An antibody Fv against a Flavobacteriaceae glyoxylase family protein

The starting design is an antibody Fv set against a glyoxylase family protein from Flavobacteriaceae, with each chain numbered sequentially.

Target: MIKRDTVMRVGRPTDHLEEITKMYVEGLGFEVIGGFDGHSNFSGRMVGHPKHHYHLEFTTHTNEKAGRAPSLENLLIFYVSNETEYKNAISRISNSGFKKVKSFNPYWEGGAQTFEDLDGYRVVINNGESPF

Starting design: VH: QVQLQQSDAELVKPGASVKISCKASGYPYDIFEIHWVKQKPEQGLEWIGYIVNGIDLLKYNEKFKGKATLTADKSSSTAYMQLNSLTSEDSAVYFCKMNAVDYWGQGTTLTVSS VL: DIVMTQSQKFMSTSLGNRVSVTCKASQNVFNDLAWFQQKPGQSPKTLIYSATKRDSGVPDRFTGSGSGTDFTLTINNVQSEDLAEYFCQQYEEYPLTFGGGTKLEIK

The predicted pose of the binder on its target:
Amino acid sequence: MIKRDTVMRVGRPTDHLEEITKMYVEGLGFEVIGGFDGHSNFSGRMVGHPKHHYHLEFTTHTNEKAGRAPSLENLLIFYVSNETEYKNAISRISNSGFKKVKSFNPYWEGGAQTFEDLDGYRVVINNGESPF
Amino acid sequence: QVQLQQSDAELVKPGASVKISCKASGYPYDIFEIHWVKQKPEQGLEWIGYIVNGIDLLKYNEKFKGKATLTADKSSSTAYMQLNSLTSEDSAVYFCKMNAVDYWGQGTTLTVSS
Amino acid sequence: DIVMTQSQKFMSTSLGNRVSVTCKASQNVFNDLAWFQQKPGQSPKTLIYSATKRDSGVPDRFTGSGSGTDFTLTINNVQSEDLAEYFCQQYEEYPLTFGGGTKLEIK
Repeated sequence: MIKRDTVMRVGRPTDHLEEITKMYVEGLGFEVIGGFDGHSNFSGRMVGHPKHHYHLEFTTHTNEKAGRAPSLENLLIFYVSNETEYKNAISRISNSGFKKVKSFNPYWEGGAQTFEDLDGYRVVINNGESPF
Repeated sequence: QVQLQQSDAELVKPGASVKISCKASGYPYDIFEIHWVKQKPEQGLEWIGYIVNGIDLLKYNEKFKGKATLTADKSSSTAYMQLNSLTSEDSAVYFCKMNAVDYWGQGTTLTVSS
Repeated sequence: DIVMTQSQKFMSTSLGNRVSVTCKASQNVFNDLAWFQQKPGQSPKTLIYSATKRDSGVPDRFTGSGSGTDFTLTINNVQSEDLAEYFCQQYEEYPLTFGGGTKLEIK
């Protein structure tokens, strides 16, 4: 059973391992918490906050291309309700290589901004509290 | 058991340079952040910066730009900090640590002779 | 830079007592706050991270509380081995910054 304190890792493939890692470190303020090279033809970079409930892992394969995101709806959504922190988050992600895009789902056009990384995966910064 | 083993204490003359090492072992990953911290008696702790071994990612506290140079060697799991143009103000204990809040090295005492 | 302030530089107590060490940030650091213990002649050791979470192997008598700008480390049932200096550190933004420390003496 997945417990309340079970850590979640979100895996994302990439052909641009170093560039995507720097993009998320600079854009979202994550740390590099781990990584490896050349393990069973994979290399990986983990970004997040130490000992946090979640982190991201970017992976690349020596012989297989990752390609781009399979749709415009592969979202990471961050709720940043404090107005000052919201503006700071928007400024930071805007200056790290992410492109501001129109959300495919119009729900995220109100009170939020959507950004696309170099692989076509999307990040939503929402100026509201999580509904849960 | 994650261990950060730092190089031995140094006694150096003003104007010299020194290079302090920090070797990691027991961590399950080859790539991680190494942070550096300065501690002077009565003046507390100061963050110098971090480097990620094996990728081109580092950051300096503006106060230490030009004083400290951070490098790393992924193949030996060793990070280095070089301190230049040493003065008595650089006499301190220097710690490396893994990430922002975890695993401290044993410290390296630097004494700059007056 | 975020200034971390520990207004109590020295504290003295007796075995078995409860003590509270305070730490104030100059701006909101949310829960990105750690507490370290440094015994004489040793490197710092992490006690608390994320403001309230005990690191592995830290006794239950150490508790962290607070969020935002005001934080407290509470030591219940003080033991002789708790003779140390206690530092807070924020890790919300760079440069990482530390409180000035609180030295705990045990009588």

Heavy CDR-H1 lies along the target's Val32–Gly35 strand, heavy CDR-H2 touches target Val25 and Arg45, and heavy CDR-H3 meets the Pro50–Lys51 loop. The light chain reaches target Lys51 and Glu85. Nothing here is measured: structures and outcomes all come from computer prediction. Each mutant is compared with the parent sequence, the best design so far.

1. Problem: Is heavy Asp30Tyr with heavy Glu33Tyr predicted to improve binding? Solution: No, it comes out far worse. In the parent sequence, these residues hydrogen-bond to the backbone of target Gly35 and Val32, respectively. The mutant has no reliable placement, so crowding by the rings is only a guess.

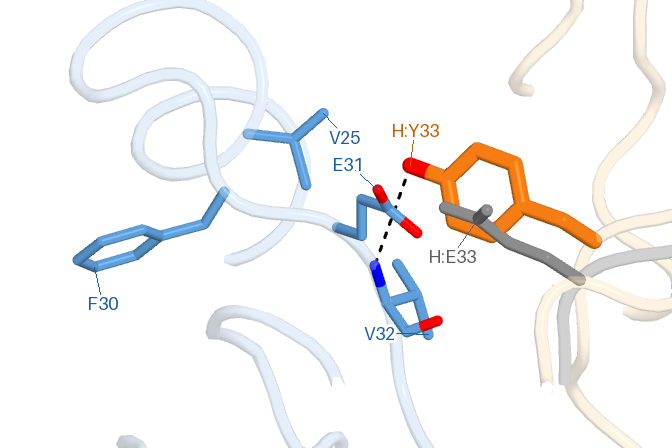
Heavy Glu33Tyr near target Glu31 and Val32, with the old side chain gray, the new one orange and the target blue. Throughout, dashed lines are the polar contacts of just the one model drawn; the discussion ignores those that don't recur across predictions.

2. Problem: Is heavy Val52Ser with light Asp55Ser bad news for predicted binding? Solution: Yes, very bad news. Heavy Val52 rests against target Val32, and light Asp55 forms a salt bridge with target Lys51. Serine offers neither that hydrophobic surface nor the charge. Either loss could matter, but the model cannot dock this mutant convincingly.

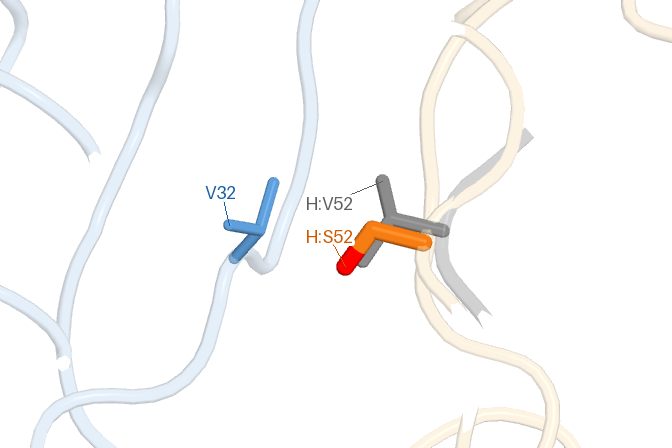
Heavy Val52Ser beside target Val32.

3. Problem: Is the heavy Ile31Val, light Lys53Gln mutant expected to bind worse? Solution: No, about equally. Valine keeps isoleucine's backbone bond to target Gly35 and its packing against Gly35 and Arg45, so the extra carbon seems dispensable. Neither residue at light 53 consistently touches the target.

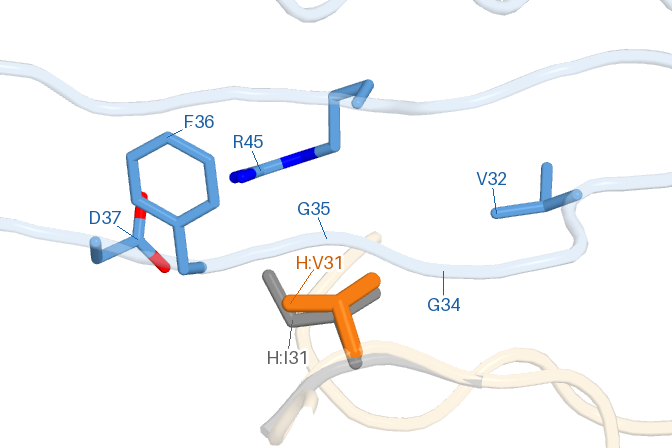
Heavy Ile31Val near target Gly35 and Arg45.

4. Problem: Do heavy Asp30Thr, Ile31Val and Asn99Thr improve predicted binding? Solution: No, they are roughly neutral. Heavy 30 and 31 still pair with target Gly35 through the backbone, which many side chains allow. Heavy Thr99 touches target Pro50 as asparagine does.

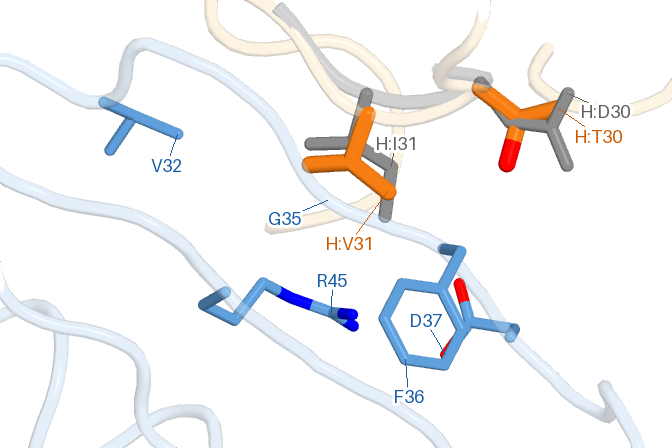
Heavy Ile31Val and Asp30Thr near target Gly35, Asp37 and Arg45.

5. Problem: Should we expect heavy Ile55Met with heavy Val101Ile to be bad news for binding? Solution: No, it is predicted good news. Where heavy Ile55 contacts only target Arg45, the longer, flexible methionine also reaches helix residues Glu18 and Thr21. Heavy Val101 merely grazes target Pro50, whereas isoleucine lies against Lys51. Either added contact may help, and both mutations join the parent sequence.

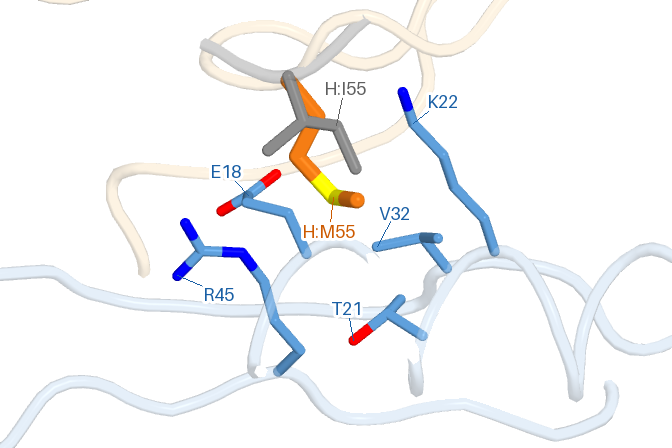
Heavy Ile55Met among target Glu18, Thr21 and Arg45.

6. Problem: Is the heavy Asp30Ser, Ala100Ser mutant predicted to bind worse? Solution: No, better. Heavy Ser30 preserves the backbone bond to target Gly35. Heavy Ser100 keeps alanine's backbone bond to target Glu31 and adds one from its hydroxyl, a good partner for a carboxylate. Heavy Ile101 also settles against target Pro50. The credit cannot be divided, and both serines carry forward.

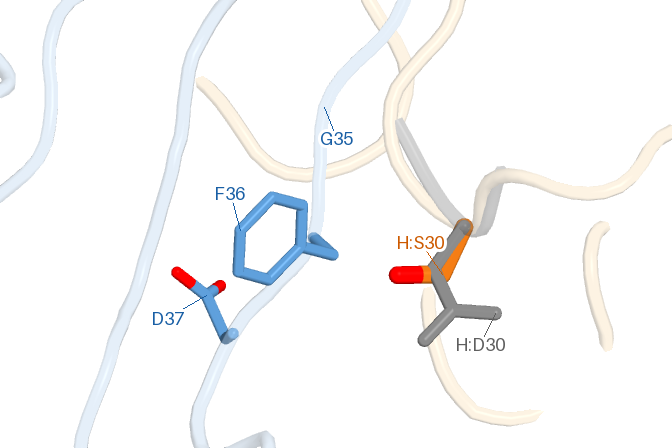
Heavy Asp30Ser beside target Gly35, Phe36 and Asp37.

7. Problem: Does heavy Ile31Thr with heavy Met55Ala improve modelled binding? Solution: No, it makes it worse. Heavy Thr31 holds target Gly35 but gives up Phe36 and Arg45. Alanine loses methionine's contacts with target Glu18, Thr21, Val32 and Arg45, and heavy Asp56 releases target Lys22. Lost nonpolar packing is the likely cost.

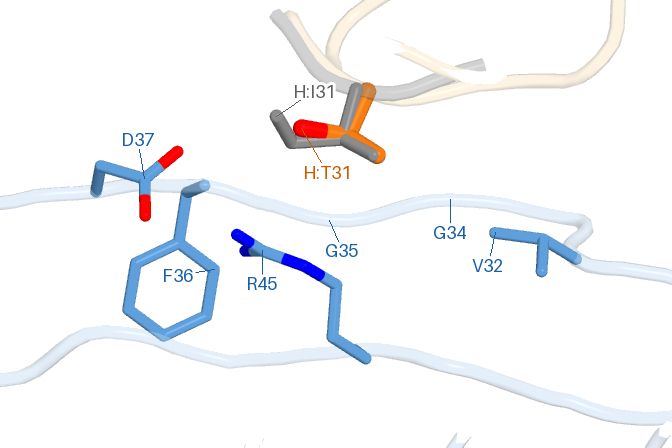
Heavy Ile31Thr near target Gly35, Phe36 and Arg45.

8. Problem: May I ask whether heavy Met55Glu with heavy Leu57Asp is bad news for predicted binding? Solution: Yes, severely so. Both original residues lie against the target's helix, methionine at Glu18 and Thr21, leucine at Lys22 and Val25. No dependable pose emerges, but carboxylates plausibly suit this partly hydrophobic, partly acidic surface poorly.

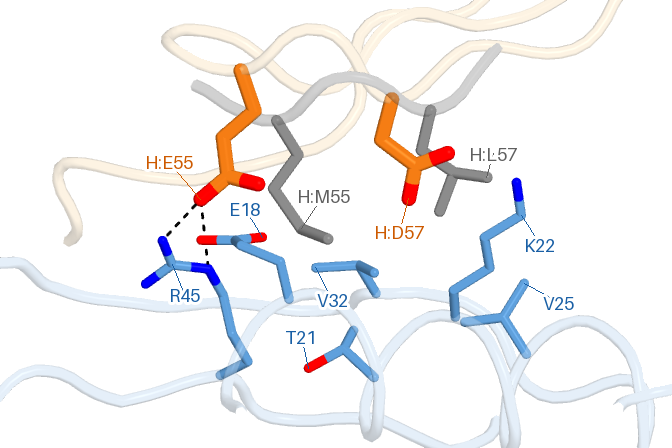
Heavy Met55Glu and Leu57Asp near target Glu18, Thr21, Lys22 and Val25.

9. Problem: Is the heavy Ser30Val, Asp56Ala mutant expected to bind worse? Solution: No, about equally. These positions bond to target Gly35 and Lys22, respectively, through their own backbones, and both bonds survive. That probably explains the tolerance, although heavy Met55 slips off target Val32.

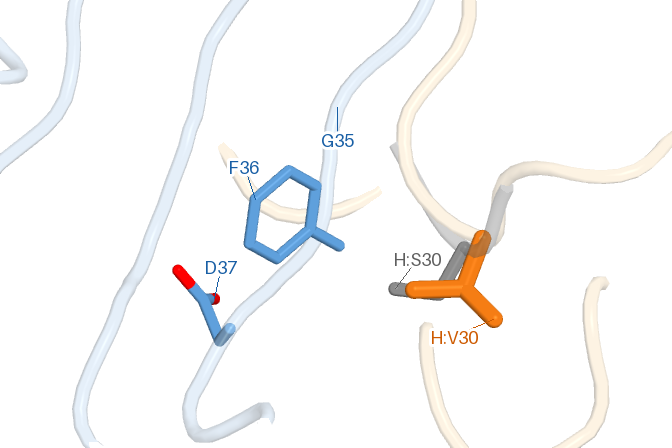
Heavy Ser30Val beside target Gly35, Phe36 and Asp37.

10. Problem: Is heavy Tyr29Val with heavy Asp56Thr predicted to improve binding? Solution: No, it makes it worse. Valine retains tyrosine's contact with target Gly34 and Gly35 but falls short of Met46, and heavy Met55 leaves target Val32. Heavy Thr56 adds hydrogen bonds to target Glu18 and Lys22, evidently without offsetting whatever is lost.

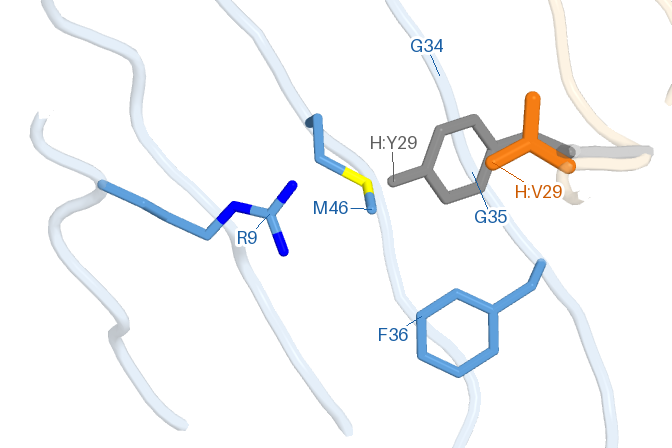
Heavy Tyr29Val near target Gly34, Gly35 and Met46.

11. Problem: Are heavy Tyr29Gln, heavy Asp102Trp and light Phe30Lys bad news for predicted binding? Solution: No, neither good nor bad. Heavy Gln29 also misses target Met46 but bonds to the Gly35 backbone. Heavy Trp102 trades a salt bridge with target Lys51 for wider packing over Ile33, Pro50 and Lys51. Light Lys30 adds a salt bridge to target Glu85, while heavy Met55 loses target Val32 and Arg45. Gains and losses may cancel.

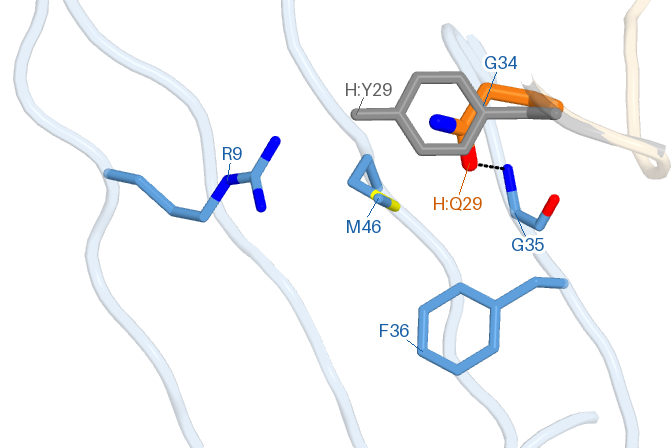
Heavy Tyr29Gln near target Gly34, Gly35 and Met46.

12. Problem: Is the heavy Ile31Val, Asn99His mutant predicted to bind worse? Solution: No, about equally. Heavy His99 keeps target Pro50 and adds packing and a hydrogen bond at Ile33. However, heavy Val31 loses target Phe36, and heavy Ile101 and Asp102 pack less against the Pro50–Lys51 loop, perhaps erasing the gain.

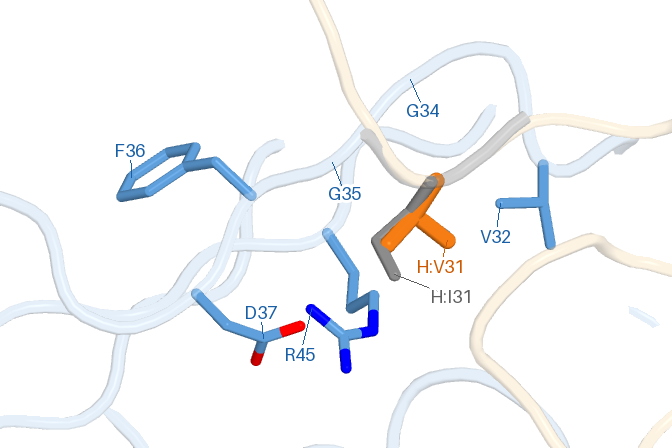
Heavy Ile31Val near target Gly35, Phe36 and Arg45.

13. Problem: Do heavy Glu33Gln, heavy Asn99Leu and light Phe30Ser improve predicted binding? Solution: Yes. Glutamine replaces a like-charge approach to target Glu31 with a hydrogen bond, and heavy His35 now bonds there too. Heavy Leu99 extends its packing from target Pro50 to Glu31 and Ile33. Light Ser30 largely withdraws from target Glu85, which light Asn28 now engages. Relieved repulsion is a plausible but unisolated cause, and all three mutations enter the parent sequence.

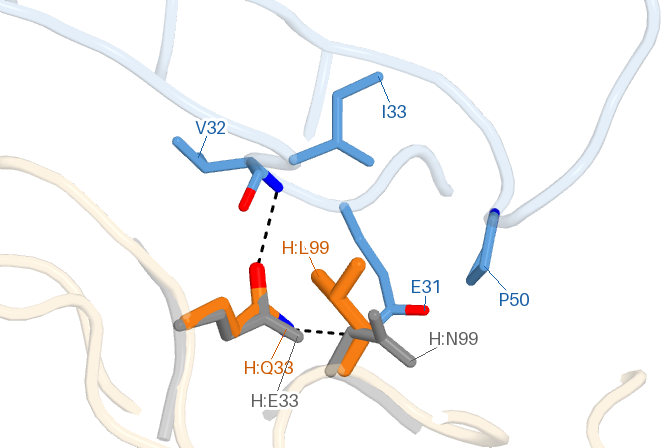
Heavy Glu33Gln and Asn99Leu near target Glu31, Ile33 and Pro50.

14. Problem: Is heavy Gln33His with heavy Gly54Trp bad news for modelled binding? Solution: Yes, it is bad news. Histidine gains contact with target Val25 and Val32 but loses the hydrogen bond to Glu31. Glycine just brushes target Arg45, and tryptophan finds no lasting partner. Heavy Met55 also leaves target Val32. The missing bond or the bulkier loop could be responsible.

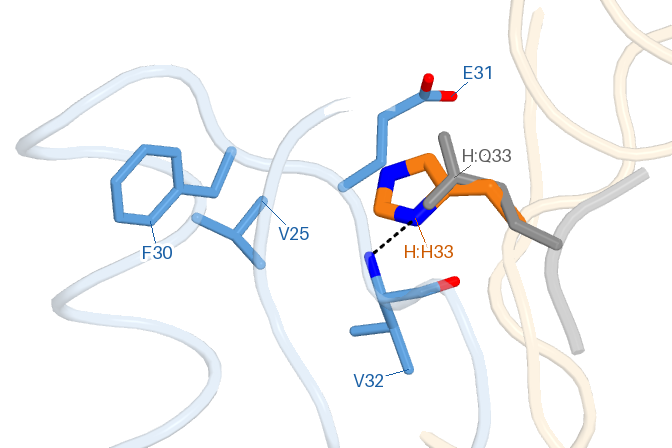
Heavy Gln33His near target Val25, Glu31 and Val32.

15. Problem: Is the heavy Ile31Val, Met55Leu, Ser100Gly mutant expected to bind worse? Solution: Yes, far worse. Heavy Val31 keeps its contacts and is tolerated in earlier mutants, so suspicion falls on the other mutations. Branched heavy Leu55 retains only target Arg45. Heavy Gly100 loses serine's bonds to target Glu31, and heavy His35 lets go too, although light Tyr94 gains a bond there.

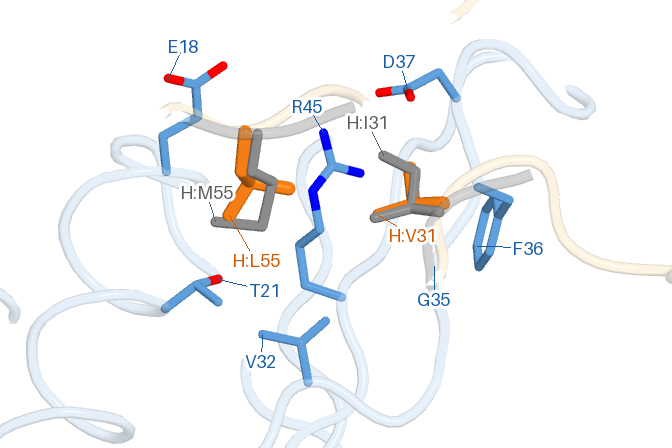
Heavy Ile31Val and Met55Leu near target Glu18, Thr21, Gly35 and Arg45.

The best design is mutant 13, confidently modelled and predicted to bind far better than the start. It carries heavy Asp30Ser, Glu33Gln, Ile55Met, Asn99Leu, Ala100Ser and Val101Ile, plus light Phe30Ser.

Final design: VH: QVQLQQSDAELVKPGASVKISCKASGYPYSIFQIHWVKQKPEQGLEWIGYIVNGMDLLKYNEKFKGKATLTADKSSSTAYMQLNSLTSEDSAVYFCKMLSIDYWGQGTTLTVSS VL: DIVMTQSQKFMSTSLGNRVSVTCKASQNVSNDLAWFQQKPGQSPKTLIYSATKRDSGVPDRFTGSGSGTDFTLTINNVQSEDLAEYFCQQYEEYPLTFGGGTKLEIK

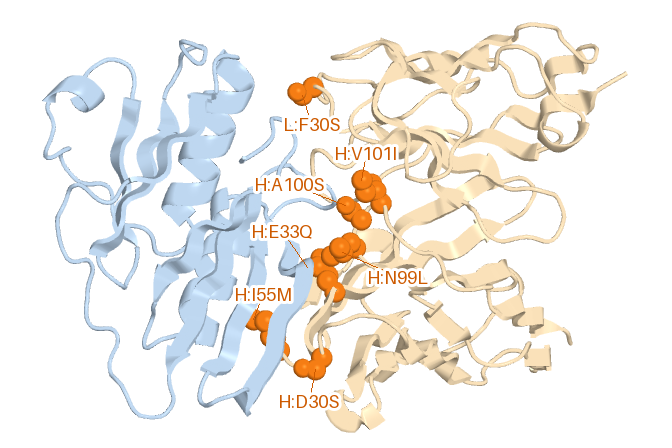
The final complex, target pale blue and binder pale orange, with side chains that differ from the start as orange spheres.

What does this target want? The predictions favor backbone pairing with target Gly35 through heavy 30, where small side chains serve, and heavy 31, where isoleucine or valine fits. Around target Glu31 they favor uncharged hydrogen-bond donors: heavy Gln33, His35 and Ser100. They also favor nonpolar packing, with heavy Met55 reaching the helix, heavy Val52 and Leu57 on target Val32 and Val25, heavy Tyr29 on the strand, and heavy Leu99 and Ile101 at target Pro50. Heavy Asp102 and light Asp55 complement target Lys51.

Though the evidence comes from combined mutations, the predictions disfavor short, branched or acidic residues at heavy 55, an acid at heavy 57, rings at heavy 30, 33 or 54, and valine at heavy 29. They also argue against glycine at heavy 100 and against trimming heavy 52 and light 55 together to serine.